Q: How can a binder cover a helical surface where greasy and aromatic side chains lie among charged ones? The target is a Nif11 domain-containing protein from Spirochaetota, and the design is an 82-residue minibinder.

Target sequence: MNNAKDFITKIQTDSSFRISLYEYDKKNDLFDFLKESGYSFTEIELENTLNQMLTRCQYQEIGEQLETIKIWWNMLLM

Starting binder: SFRELAEQVIALGKSRLNPDDFRGFESVVRSLMAKVDAESSPAGKKRTAKSAMHIIITLLRELGVLSDENADFLLEALARLN

A: Burying nonpolar surface has to be balanced against stripping water from polar groups. All structures and outcomes here are computed predictions, untested by experiment.

Q: Round 1 changes the binder's A to S at position 11, H to Y at 54 and L to M at 81. Only L81, in the tail, has steady partners, target D25 and M75. Would this be a step backward?

A: No, predicted binding stands still, and the starting design remains the current lead. M81 keeps those partners and adds target L76, while S11 and Y54 make no lasting contact.

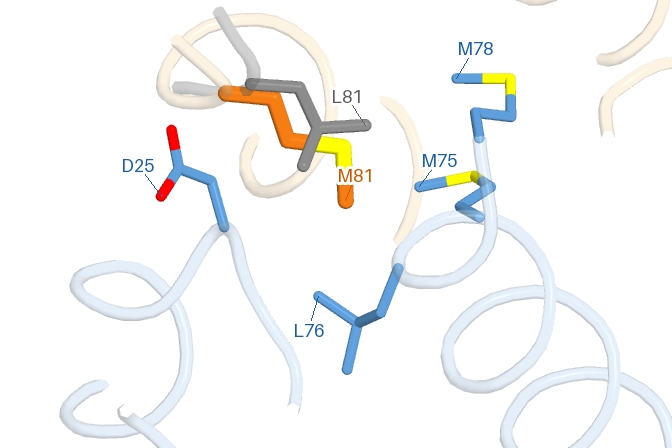
L to M at position 81, with the old side chain gray, the new one orange, and target D25, M75, L76 and M78 blue. The close-ups each come from a single predicted structure, whose polar contacts are dashed; the text counts only contacts that most of the models share.

Q: Round 2 makes L to G at position 5, F to L at 73 and R to L at 80. L5 rests against target I71, N74, M75 and M78; F73 against R18, Y22, T68 and W72; R80 against Y22. What would you anticipate?

A: A large predicted decline. G5 only grazes target N74 and L73 only grazes Y22, though L80 still meets Y22. Lost nonpolar contact and glycine's poor fit to helices are plausible causes, but no substitution is isolated.

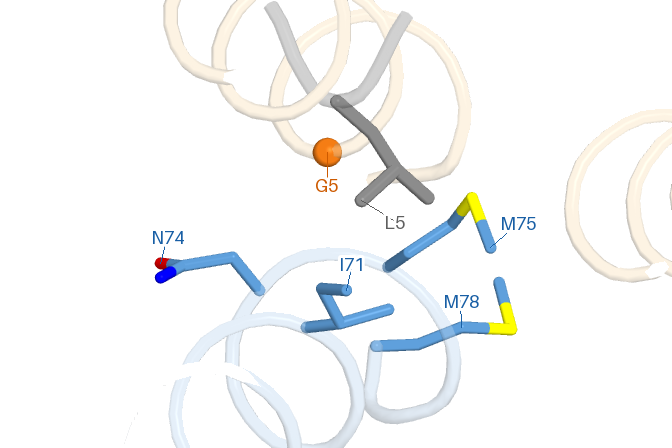
L to G at position 5, beside target I71, N74, M75 and M78.

Q: Round 3 is E to Y at position 76 in helix 4, where the glutamate leans on target Y22. Does binding drop?

A: No, it is expected to hold steady. Tyrosine also leans on Y22, apparently an even trade.

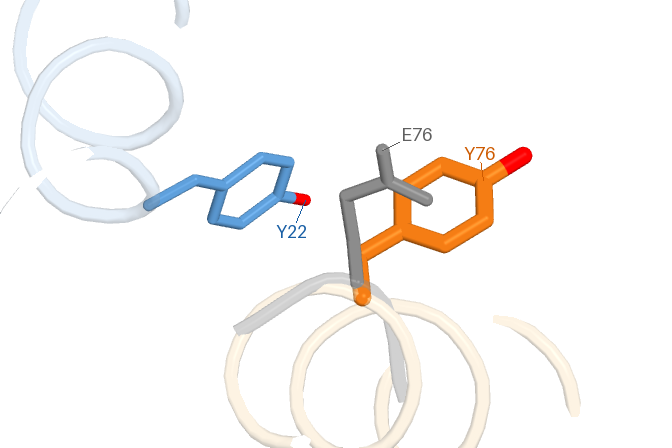
E to Y at position 76, beside target Y22.

Q: Round 4 is L to Y at position 78, a helix 4 residue touching target M75. Does that weaken or strengthen binding?

A: It greatly weakens modelled binding. Y78 still meets M75, but binder L5 loses target I71 and M78, and binder Q8 loses K70. The bulkier ring may displace helix 1.

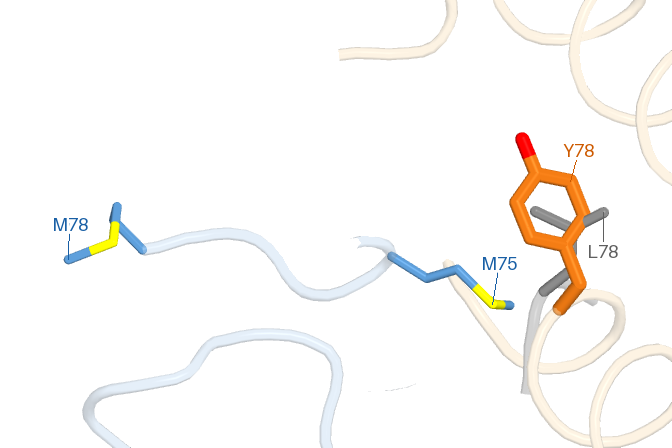
L to Y at position 78, with target M75 and M78.

Q: Round 5 is N to S at position 18, a loop residue without steady target contact. Would that set the binder back?

A: No, the prediction hardly moves. Serine finds no partner either.

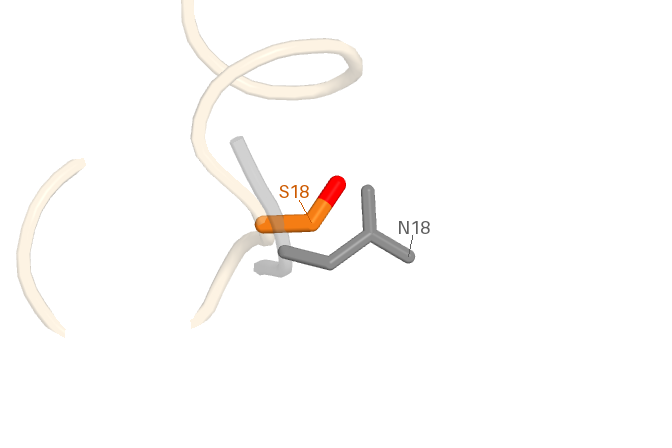
N to S at position 18, with no target residue close enough to draw.

Q: Round 6 is F to I at position 73, removing the helix 4 ring that meets target R18, Y22, T68 and W72. What do you expect?

A: A predicted improvement, making this the current lead. I73 merely brushes target R18. Elsewhere, binder F2 reaches target M78, R80 reaches I19, and N70 hydrogen-bonds to T68, while L5 loses M78 and S67 loses E64. The binder may settle differently, since isoleucine's own contacts don't explain the gain.

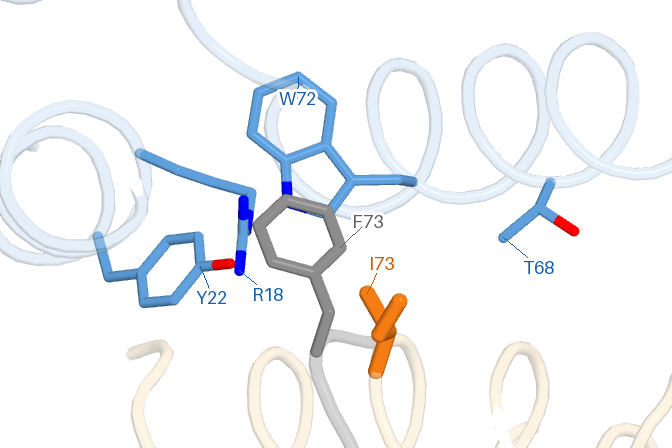
F to I at position 73, near target R18, Y22, T68 and W72.

Q: Round 7 makes L to F at positions 74 and 81, and N to Y at 82. L74 touches target T68, I71 and W72; L81 now touches Y22, M75 and L76; N82 hydrogen-bonds to D25. Does binding fall?

A: Yes, predicted binding falls sharply. No reliable bound arrangement emerges, so the new contacts are unknown. The rings may crowd the interface, but none can be blamed individually.

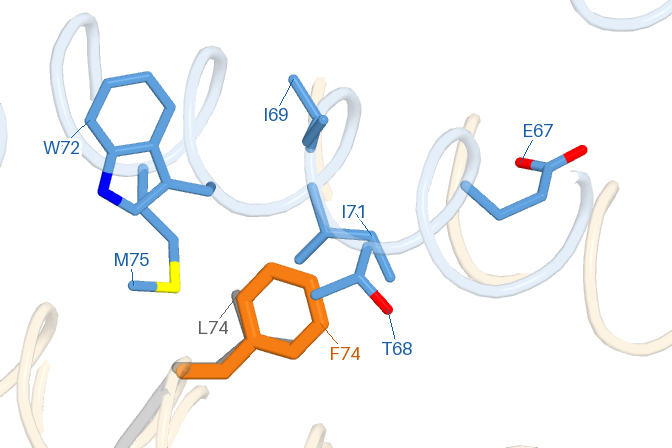
L to F at position 74, overlaid on the earlier pose, near target T68, I71, W72 and M75.

Q: Round 8 is A to S at position 11 alone, a helix 1 site lacking a steady partner. Is binding weaker or stronger?

A: Neither, by prediction. Serine also stays out of the interface.

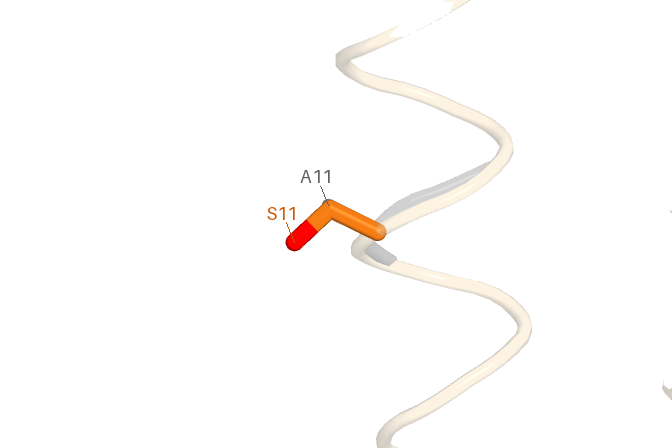
A to S at position 11, with no target residue within drawing range.

Q: Round 9 isolates L to M at position 81, which lies against target Y22, M75 and L76. Would that be a step backward?

A: No, computed binding stays about level. Methionine keeps the same partners, suggesting that either flexible, greasy chain serves.

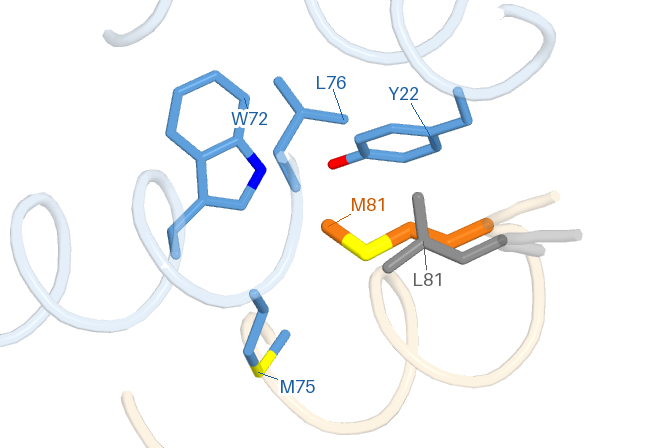
L to M at position 81, beside target Y22, W72, M75 and L76.

Q: Round 10 is A to V at position 49 in helix 3, where alanine just skims target M78. What would you anticipate?

A: A steep decline in predicted binding. Valine and binder L5 both gain contact with M78, while binder N82 sits less snugly against target D25. The contacts hardly explain the loss, though a branched side chain may strain this helical site.

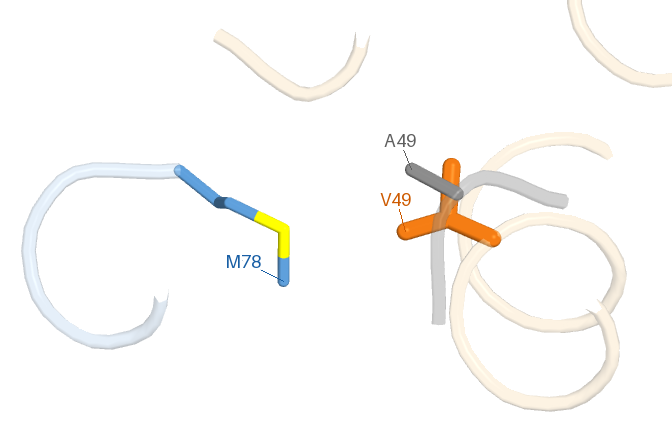
A to V at position 49, beside target M78.

Q: Round 11 is N to S at position 70 in helix 4, where asparagine touches and hydrogen-bonds to target T68. Does binding drop?

A: Yes, it is predicted to drop. Serine retains those contacts, and both it and binder S67 gain hydrogen bonds to target E64. Such bonds compete with water and need not help, but the cause of the decline is unclear.

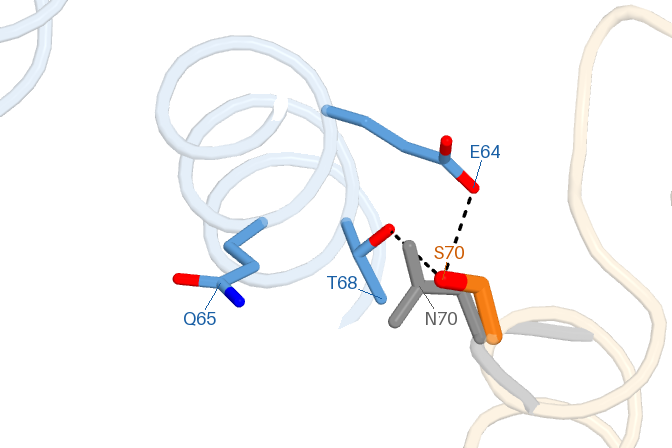
N to S at position 70, with target E64, Q65 and T68.

Q: Round 12 is S to E at position 51, a helix 3 residue with no lasting target contact. Does it weaken or strengthen binding?

A: Neither; modelled binding is steady. The added charge finds no target partner.

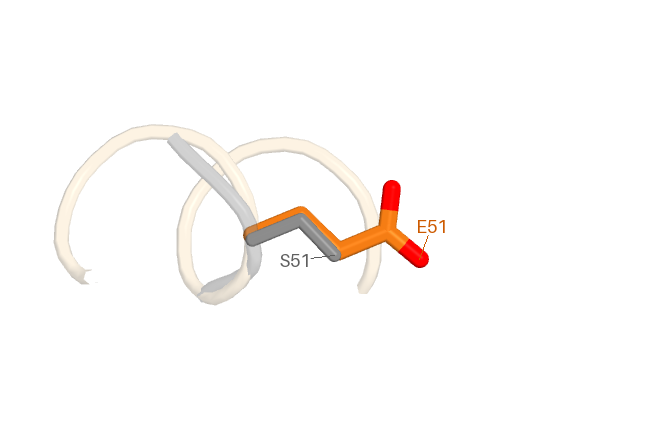
S to E at position 51, with no target residue near enough to show.

Q: Round 13 makes H to Y at position 54, I to F at 73 and R to Y at 80. H54 has no steady partner, I73 brushes target R18, and R80 lies against I19 and Y22. Would this be a step backward?

A: No, a predicted step forward, and it becomes the current lead. F73 nestles against target R18, T68, I69 and W72, Y80 covers I19 and Y22, and Y54 stays uninvolved. Binder E76 gains a salt bridge to target R18 and a hydrogen bond to Y22, and binder I57 reaches M75, though some contacts go, including N70's hydrogen bond to target T68. The rings plausibly suit this partly aromatic patch, but the credit belongs to the combination.

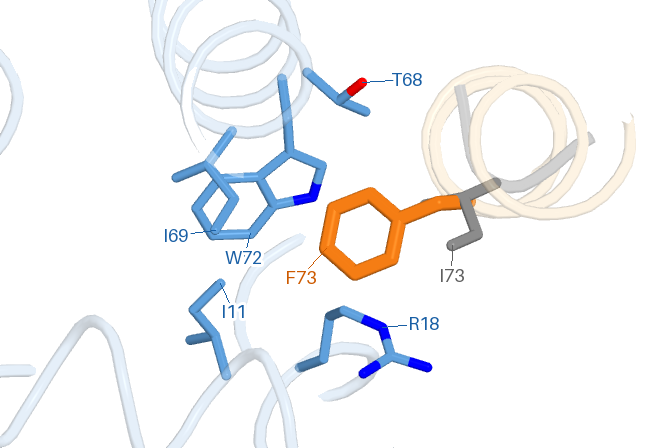
I to F at position 73, among target I11, R18, T68, I69 and W72.

Q: Round 14 makes F to Y at position 2, N to H at 70 and E to Q at 76. F2 skims target M78, N70 touches T68, and E76 engages R18 and Y22. What outcome do you expect?

A: A large computed decline. Y2 has no steady contact, while H70 meets target E64, Q65 and T68. Neutral Q76 still touches Y22 but loses the salt bridge and hydrogen bond. That may contribute, although the substitutions cannot be separated.

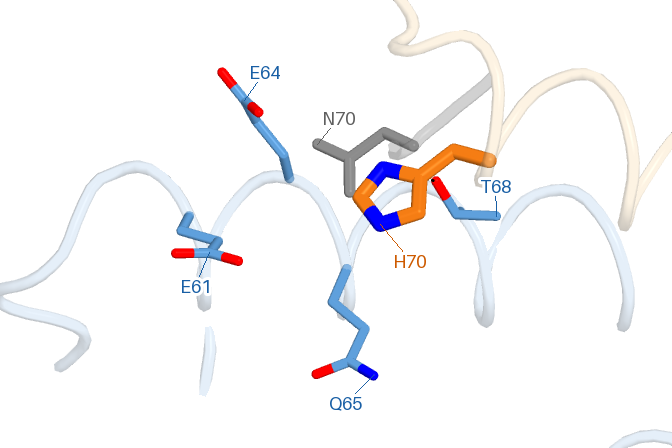
N to H at position 70, with target E61, E64, Q65 and T68.

Q: Round 15 is Y to K at position 80, replacing the helix 4 ring over target I19 and Y22. Does binding drop?

A: Yes, heavily, in the prediction. Lysine keeps Y22 and forms a salt bridge with target E23, but leaves I19. Binder R16 and E76 also lose their bridges to target E64 and R18. The new charge pair seems poor compensation.

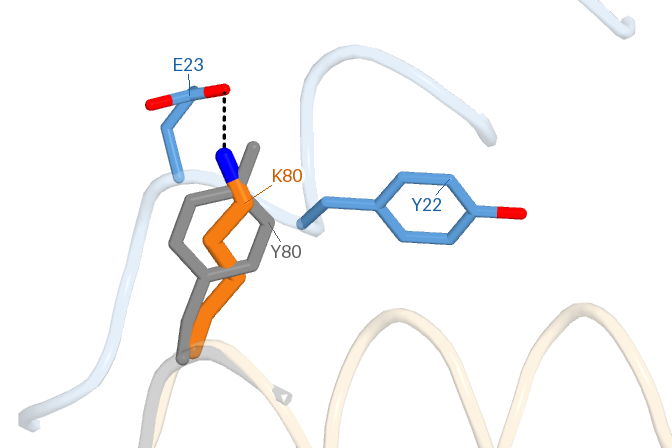
Y to K at position 80, with the old binder overlaid on the new pose, near target Y22 and E23.

Q: Round 16 is L to I at position 5 in helix 1, against target I71, N74, M75 and M78. Does binding weaken or strengthen?

A: Neither is predicted. Isoleucine gives up I71, while binder F2 gains target M78 and L12 gains E67, perhaps offsetting that.

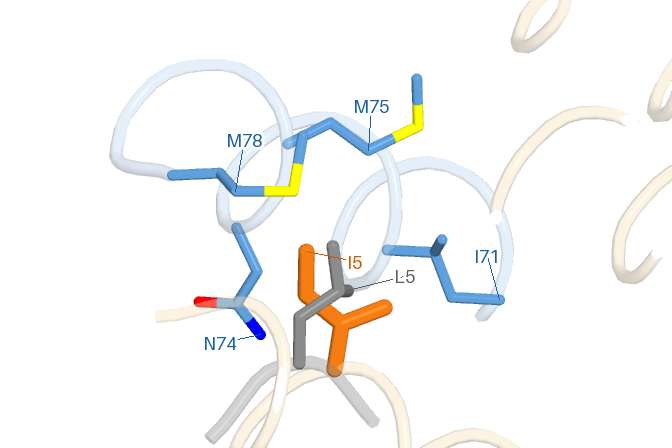
L to I at position 5, beside target I71, N74, M75 and M78.

Q: Round 17 is N to V at position 70, where asparagine rests on target T68. Would that be a setback?

A: Yes, expected binding worsens greatly. Valine still touches T68, but among other shifts, binder V9, R16 and I57 lose target I71, E64 and M75, respectively. Since serine also fares worse, asparagine's particular shape and polarity may help seat helix 4.

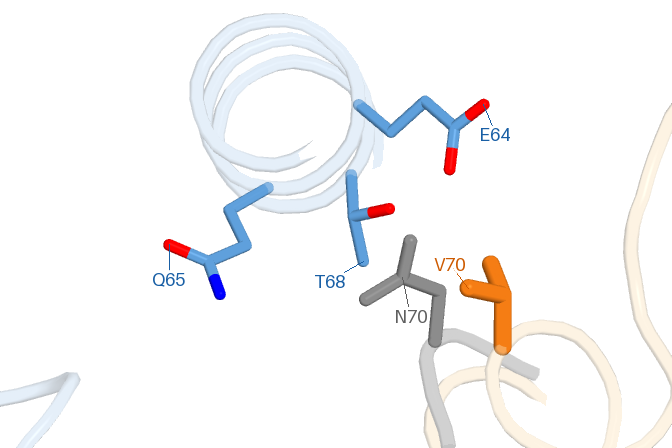
N to V at position 70, near target E64, Q65 and T68.

Q: Round 18 is I to P at position 57 in helix 3, which contacts target M75. What would you anticipate?

A: A severe predicted decline. Proline loses that contact, and the salt bridges from binder R16 and E76 vanish. Lacking a backbone amide hydrogen, it probably distorts the helix.

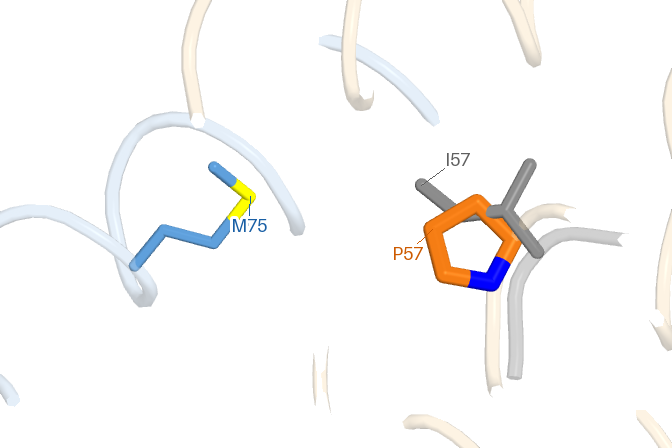
I to P at position 57, beside target M75.

Q: Which design is best overall?

A: The one from round 13, predicted to bind far better than the start. With F73 restored, it carries only H to Y at position 54 and R to Y at 80.

Final binder: SFRELAEQVIALGKSRLNPDDFRGFESVVRSLMAKVDAESSPAGKKRTAKSAMYIIITLLRELGVLSDENADFLLEALAYLN

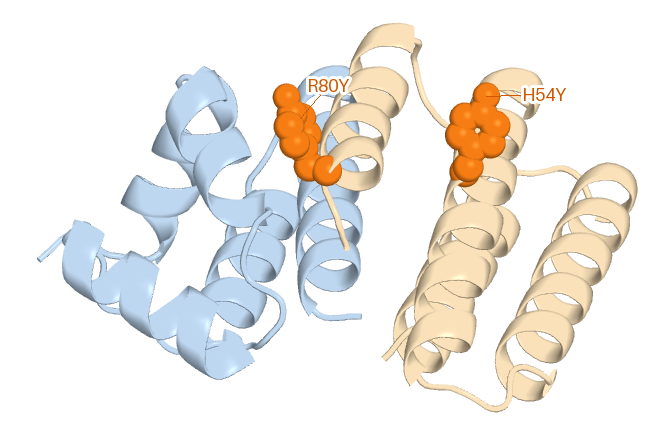
The final complex, with the target pale blue, the binder pale orange and side chains differing from the start as orange spheres.

Q: What does this target want from a binder?

A: The predictions favor aliphatic side chains over target I71, M75 and M78, supplied by binder L5, V9, M53, I57, L74, L78 and L81. Isoleucine is tolerated at 5 and methionine at 81. Around target R18, I19 and Y22, they favor the combination of binder F73, Y80 and acidic E76, although isoleucine at 73 does better in an earlier setting. Asparagine is preferred at 70, and binder Q8, R16 and N82 provide polar links to target N74, E64 and D25.

They disfavor extra bulk at 49 and 78, proline at 57, serine or valine at 70, and lysine at 80. Shrinking 5 and 73 alongside a change at 80 also fares poorly, as does placing rings at 74, 81 and 82 together. Single substitutions away from the interface change little, and added contacts alone do not ensure better predicted binding.